Researcher: How does a binder cover a water-avoiding patch of valine, alanine and isoleucine while also satisfying the exposed backbone, arginines and aspartates around it? That is the problem posed by this site on Npun_R3866, a putative regulatory protein from Nostoc punctiforme.

The target sequence: MEIQLINIGFGNIVSANRVVAIVSPESAPIKRIITDARDRGQLIDATYGRRTRAVIITDSSHVILSAIQPETVANRFVISRDHQTVDN

The starting nanobody: DVQLVESGGGLVQAGGSLGLSCAASGTSIRNNIMGWYRQAPGKQREMVATSFLKVHTDYADSAKGRFTISRDNAKNTVYLQMNSLKPEDTAVYYCNYARLGIGKPVEEYWGQGTQVTVSS

Predicted starting complex, target first:
């Protein structure tokens, strides 16, 4: 069992195994989740003041905001998953 | 194919209780957003309750303290327990499923609805 790390910008790293979703912040359900995570102290803002492009959600119910487009973060996630599957 | 089937609606006296179920097929509800919405005649559809993961649970003000959303991932089913029902709760209740992905747009699915009628 290997832990795969994904760079989500500005030196921030998340374990691929912990990620359950990588989506745009545009839809109402996602905006609601962002607000709820902020109110519960589980929102991690990794945008460093730039526009939020991706919302990364973990199985621990943490919500991470990134200025990297969701497709770009997802590509890093897919590559990590493929590598993990092959090595496993 | 994703399908959502609501059940449990019916006629109930004011002050009574009713439990709704929404069985999903063609997908897993684990790690996805489930919700209950309702629409009364002549009104817009409104959120009643949503559930996502263990900690993300939200209720409309009109539902707080009376309604409880829950889920059973093993049965791929989401529930809405409605207590202390009022005539104002009369509506068609819809199950909503928002599929989350990895770098893909959020996809929403709706059930056909189940009628809840609360008589005074």
């Amino acid at each position: 069992m290997e832990i795969q790390l994904i760079n989500i910008g500005f030196g921030n790293i998340v374990s691929a195994n912990r990620v359950v979703a990588i989506v745009s912040p545009e839809s109402a359900p996602i905006k609601r989740i962002i607000t709820d995570a902020r109110d519960r102290g589980q929102l991690i803002d990794a945008t460093y003041g730039r526009r939020t492009r991706a919302v990364i959600i973990t199985d621990s119910s943490h919500v991470i905001l990134s200025a990297i487009q969701p497709e770009t973060v997802a590509n890093r996630f897919v590559i990590s998953r493929d590598h993990q599957t092959v090595d496993n | 194919d994703v399908q959502l089937v609501e059940s449990g609606g019916g006629l109930v006296q004011a002050g009574g209780s009713l439990g709704l179920s929404c069985a999903a097929s063609g997908t897993s509800i684990r790690n996805n957003i489930m919700g209950w919405y309702r629409q009364a005649p002549g009104k817009q559809r409104e959120m009643v309750a949503t559930s996502f993961l263990k900690v993300h649970t939200d209720y409309a003000d009109s539902a707080k303290g009376r309604f409880t959303i829950s889920r059973d991932n093993a049965k791929n089913t989401v529930y809405l327990q409605m207590n202390s029902l009022k005539p104002e709760d009369t509506a068609v209740y819809y199950c909503n499923y928002a599929r989350l992905g990895i770098g893909k747009p959020v996809e929403e699915y709706w059930g056909q609805g189940t009628q809840v009628t609360v008589s005074s």

Modeller: Every structure and binding outcome here is a computed prediction, not a measurement. Numbering runs sequentially along each chain, without an antibody scheme. Residues belong to the binder unless I assign them to the target.

Researcher: Characterise the binding outcome of the first step, H56N, T57I and V106I.

Modeller: Predicted binding improves, making this the current lead. In CDR2, His56 hydrogen-bonds to target Asp36, Arg40 and the Ser61 backbone, whereas Asn56 bonds only to Ser61. Position 57 has no lasting contact either way, and Ile106 in CDR3 meets target Val23 and Ile30 as valine does. Leu53 gains contact with target Asp59, while Asp58 approaches the like-charged target Asp36. These contacts don't readily explain the gain.

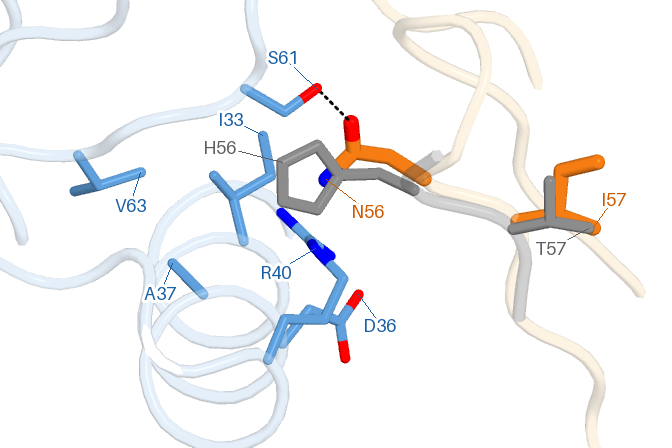
H56N and T57I near target Asp36, Arg40 and Ser61, with old side chains gray, new ones orange and target residues blue. The close-ups each come from a single predicted structure, whose polar contacts are dashed; only those that persist from model to model count as bonds in the text.

Researcher: Evaluate T50W with L100V against the current lead.

Modeller: It is predicted to roughly match the lead, which stays. Thr50 only grazes target Arg32, while tryptophan lies against target Arg32, Ile33 and Asp36. Val100 keeps leucine's contact with target Ala21. The added surface brings no net benefit, though the mutations could be offsetting each other.

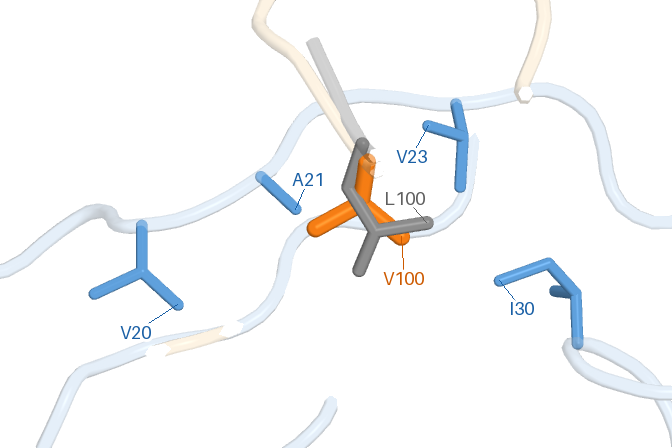
L100V beside target Val20, Ala21, Val23 and Ile30.

Researcher: Does the N31S, F52D, G103R variant bind less or more avidly?

Modeller: Far less avidly, by prediction, with no reliable placement on the target. In the lead, Asn31 touches target Val20, Phe52 covers target Ile33 and Ile57, and Gly103 forms a backbone hydrogen bond with target Ile22. Burying aspartate against two isoleucines is plausibly costly, but the other mutations may contribute.

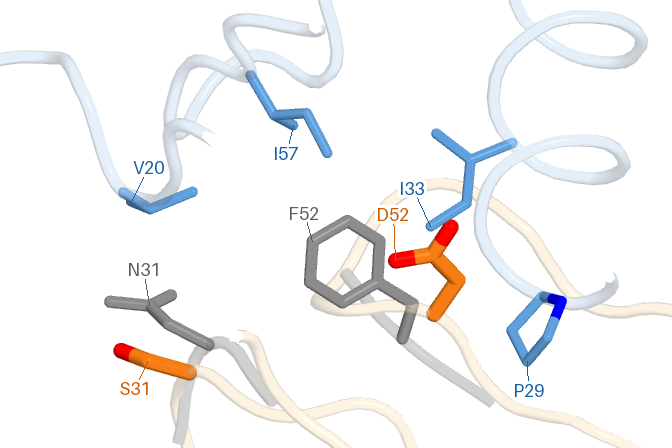
F52D and N31S laid onto the earlier design's pose, near target Val20, Ile33 and Ile57.

Researcher: Is binding preserved, improved or reduced following I33V and L53T?

Modeller: Greatly reduced in the prediction, and the bound arrangement becomes uncertain. The binder's Ile33 rests on the target's Ile33, and Leu53 on target Asp59 and Ser61. Both replacements are smaller, so they may no longer reach their partners.

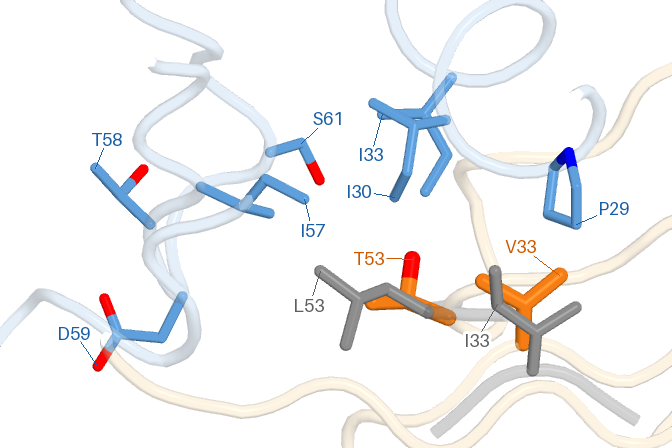
I33V and L53T with target Pro29, Ile33, Asp59 and Ser61.

Researcher: Would you expect T50Y, F52W and I102L to loosen the hold?

Modeller: Yes, the modelled hold loosens. Tyr50 goes beyond threonine's glancing touch to hydrogen-bond with the backbone of target Arg32. Trp52 retains phenylalanine's partners and adds target Asp36, Ser61 and Val63. However, Leu102 keeps target Ala21 and Ile22 while losing Ala74 and Phe77, and Val55 leaves target Arg40. Those losses may outweigh the gains: leucine matches isoleucine in size but branches differently.

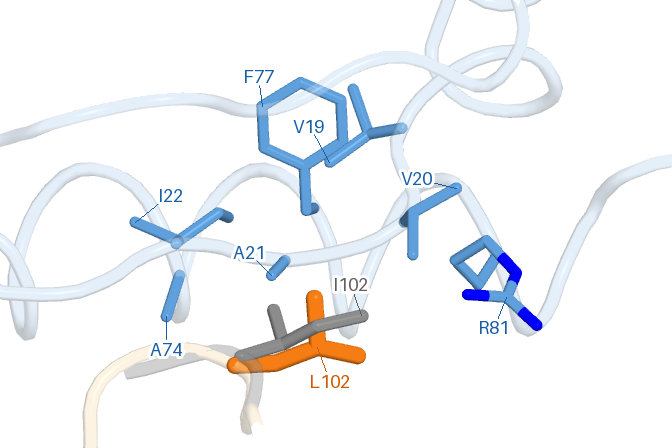
I102L among target Ala21, Ile22, Ala74 and Phe77.

Researcher: Characterise the outcome of N56Y, I102L and G103K.

Modeller: Predicted binding is severely impaired, with no trustworthy complex to inspect. Tyrosine replaces the small amide bonded to target Ser61, leucine reshapes the contact around target Ile22, and lysine adds a side chain where Gly103 pairs with that residue's backbone. Crowding is a possible cause.

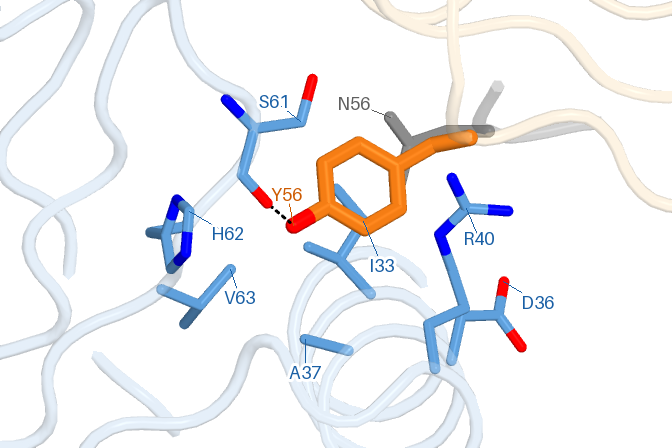
N56Y near target Asp36, Arg40 and Ser61.

Researcher: How does L53A with K104G compare with the current lead?

Modeller: It is expected to underperform badly, and its position on the target is unresolved. Alanine removes most of the side chain that meets target Asp59 and Ser61. Lys104 only brushes target Ile22 and Val23, but glycine could make CDR3 floppier. Shortening Leu53 again accompanies a large loss, though not in isolation.

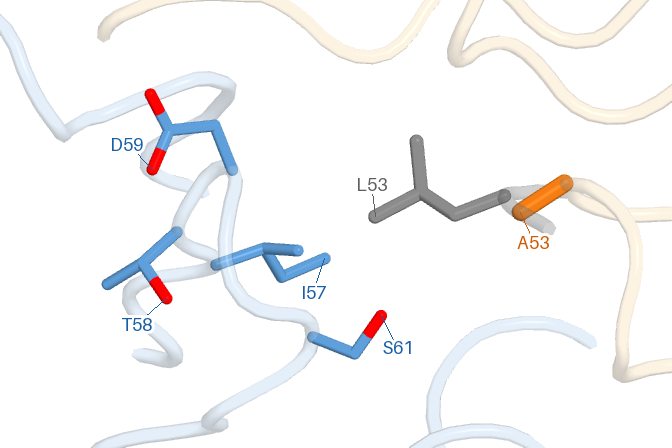
L53A beside target Ile57, Thr58, Asp59 and Ser61.

Researcher: Does N31D with G103Y bind more avidly or less?

Modeller: Much less avidly, the prediction says, without settling on a binding mode. Aspartate puts a charge where Asn31 touches target Val20, near target Asp59. Tyrosine may obstruct the backbone pairing of position 103 with target Ile22, since glycine allows close approaches and bends that other residues resist.

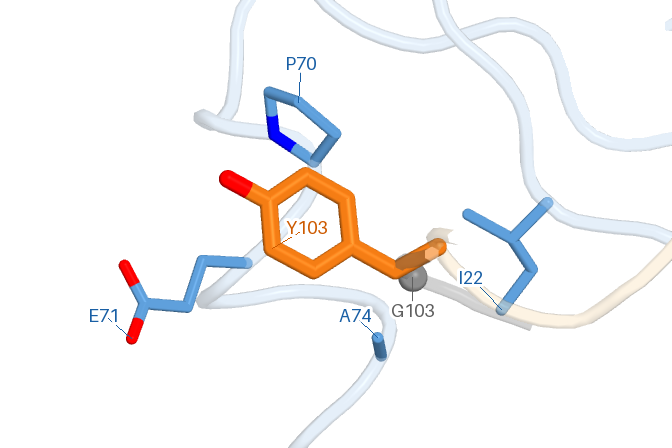
G103Y with target Ile22, Pro70, Glu71 and Ala74.

Researcher: Do T50H and L100N preserve, improve or reduce binding?

Modeller: They sharply reduce computed binding and leave no dependable pose. Thr50 hardly engages target Arg32, whereas Leu100 sits on target Ala21. I suspect that asparagine's amide is poorly satisfied on this nonpolar surface, although histidine's part cannot be separated.

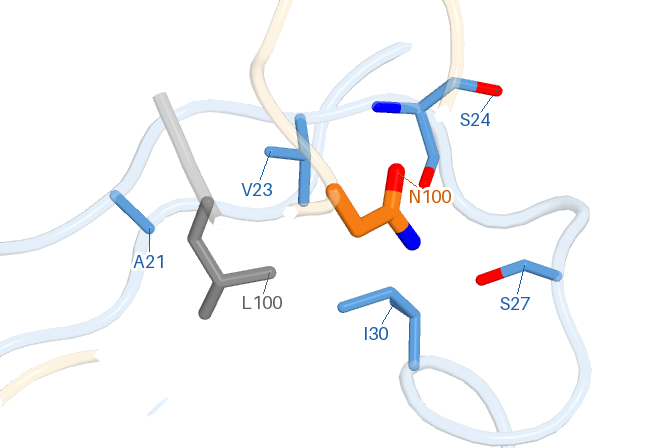
L100N laid onto the earlier design's pose, near target Ala21, Val23 and Ile30.

Researcher: Would T50S, V55P and L100F loosen the binder's grip?

Modeller: Yes, the predicted grip is far looser. Ser50 still skims target Arg32, and Pro55 keeps valine's contact with target Arg40. Phe100 extends beyond target Ala21 to Ile30, Ile33 and Ile57, and hydrogen bonds appear elsewhere, to target Ser61 and Arg40. The contacts don't account for the loss, so a busier interface is not necessarily a better one.

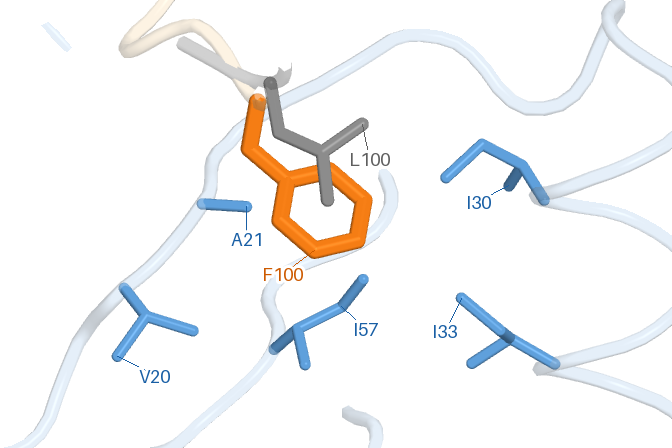
L100F among target Ala21, Ile30, Ile33 and Ile57.

Researcher: What is the binding outcome of F52P, V55F and G103S?

Modeller: Heavily impaired binding is predicted, with no credible docked arrangement. Proline removes the aromatic ring covering target Ile33 and Ile57 and constrains the backbone. Phenylalanine adds bulk where Val55 meets target Arg40, and even serine may disturb the pairing of position 103 with target Ile22.

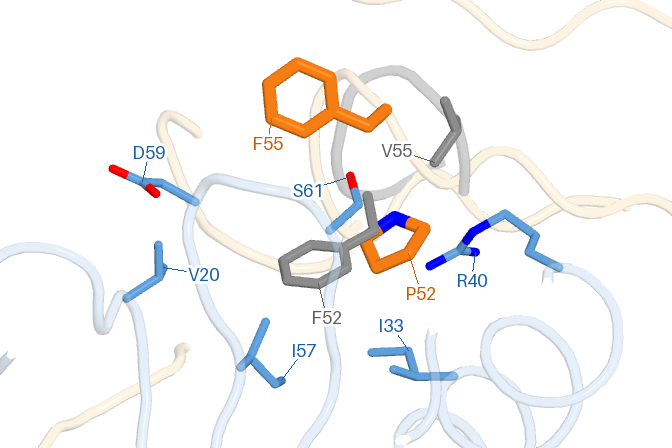
F52P and V55F near target Ile33, Arg40 and Ile57.

Researcher: Evaluate the step combining F52G, I102G and G103N.

Modeller: It falls far below the lead in predicted binding, and its pose is undetermined. The glycines strip away Phe52's contact with target Ile33 and Ile57 and Ile102's side-chain packing around target Ile22. That probably sacrifices much hydrophobic burial, while asparagine replaces the backbone-pairing glycine.

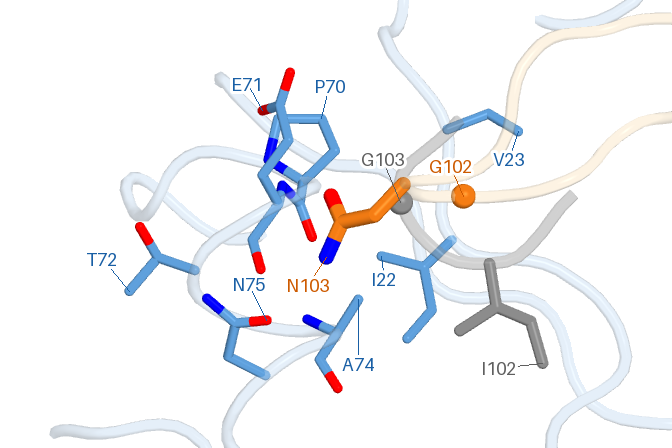
I102G and G103N laid onto the earlier design's pose, near target Ile22, Glu71 and Ala74.

Researcher: Does T50D with G101K bind less or more avidly than the current lead?

Modeller: More avidly, as modelled, so both mutations join H56N, T57I and V106I in the lead. Asp50 turns a marginal contact with target Arg32 into a salt bridge. Lys101 preserves glycine's backbone hydrogen bond to target Ile22, so this position has room for a side chain. Ile106 loses target Ile30. The charge pair is the likeliest benefit, but neither mutation appears alone.

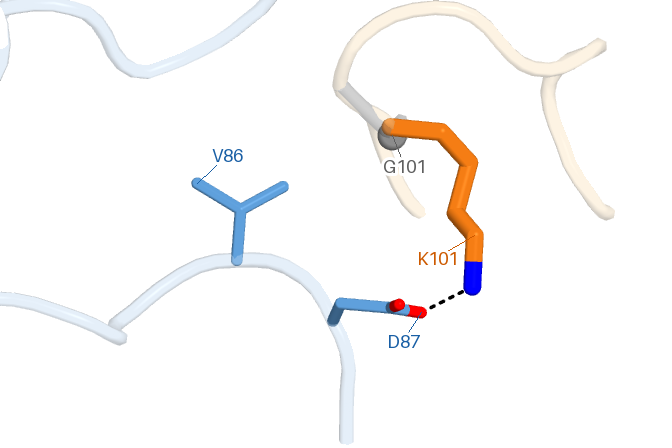
G101K with target Val86 and Asp87.

Researcher: Is binding preserved, improved or reduced after S28T, N31R and A98V?

Modeller: Improved in the prediction, and all three are carried forward. In CDR1, Arg31 keeps asparagine's contact with target Val20 and adds a salt bridge to target Asp59, despite lying near target Arg81. Position 28 stays out of steady contact, and Val98 now just touches target Pro29. Phe52 also gains target Val20, and Asn56 bonds to target Asp36. The bridge plausibly helps, though the credit belongs to the set.

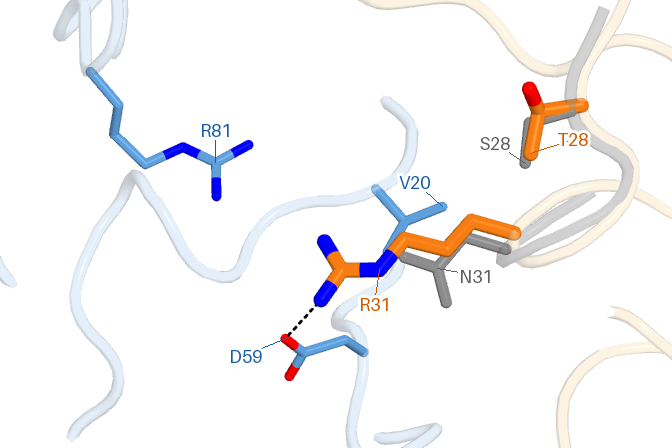
N31R and S28T with target Val20, Asp59 and Arg81.

Researcher: Would you expect F52W with L100I to weaken the hold?

Modeller: Yes, the computed hold weakens drastically, and no convincing complex emerges. Phe52 fits against target Val20, Ile33 and Ile57, and Leu100 against target Ala21. Both replacements remain hydrophobic, which suggests that shape matters: a larger ring or a branch nearer the backbone may not fit.

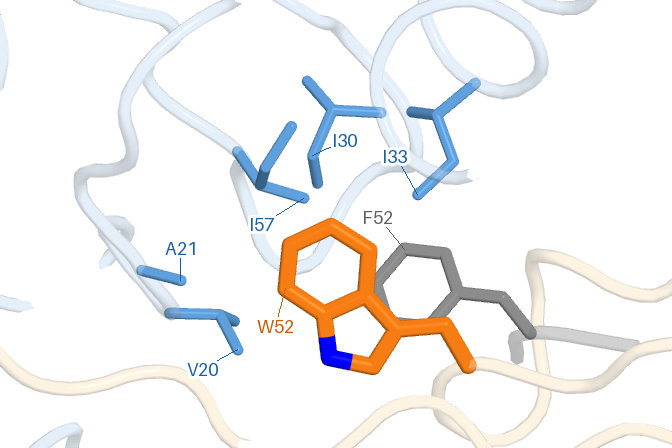
F52W among target Val20, Ile33 and Ile57.

Researcher: Characterise the outcome of R31K and D50L.

Modeller: Predicted binding is impaired, so the lead stands. Lys31 still touches target Val20 but lacks arginine's bridge to target Asp59. Leu50 lies against target Arg32 without pairing its charge. Tyr37 also loses its hydrogen bond to that arginine, Ile33 leaves target Pro29, and Phe52 leaves target Val20. This supports a role for the salt bridges without showing which matters more.

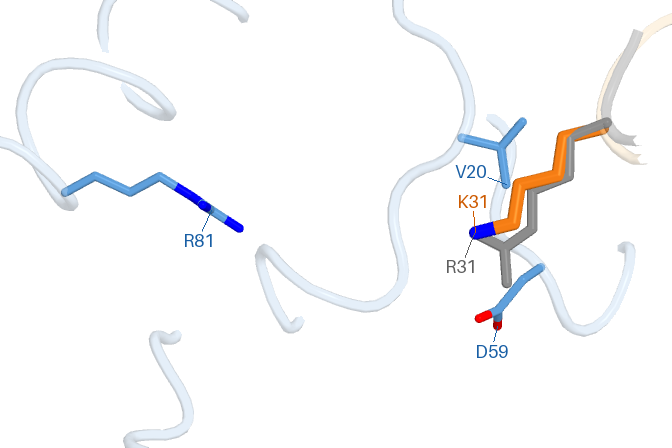
R31K near target Val20, Asp59 and Arg81.

Researcher: Which design is best overall?

Modeller: The one carrying S28T, N31R, T50D, H56N, T57I, A98V, G101K and V106I. It is predicted to bind far better than the start, with a confidently modelled interface.

Its sequence: DVQLVESGGGLVQAGGSLGLSCAASGTTIRRNIMGWYRQAPGKQREMVADSFLKVNIDYADSAKGRFTISRDNAKNTVYLQMNSLKPEDTAVYYCNYVRLKIGKPIEEYWGQGTQVTVSS

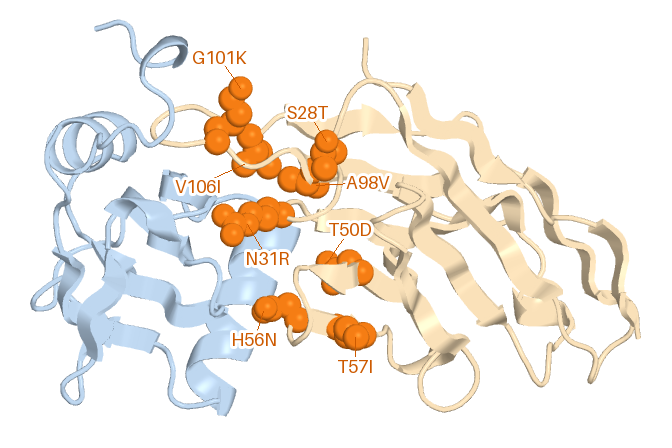
The whole final complex, with the target pale blue, the binder pale orange and side chains that differ from the start as orange spheres.

Researcher: What does this target want from a binder?

Modeller: The predictions favor a closely fitted hydrophobic centre: Phe52 on target Val20, Ile33 and Ile57, the binder's Ile33 on target Pro29 and Ile33, Leu100 on target Ala21, and Ile102 on target Ala21 and Ile22. Leu53 reaches target Asp59 and Ser61. The backbone at positions 101 and 103 pairs with target Ile22, with lysine accepted at 101 and glycine preferred at 103.

Around that centre they favor complementary polar groups: Arg31 for target Asp59, Asp50 and Tyr37 for target Arg32, and Asn56 for target Asp36 and Ser61.

They argue against replacing Phe52, Ile102 or Gly103, shortening Ile33 or Leu53, or giving up the salt bridges. At position 100, valine appears tolerable, while asparagine, phenylalanine and isoleucine all accompany large losses. Because every step combines mutations, these preferences are inferences, but they point toward matching shape and charge over adding bulk.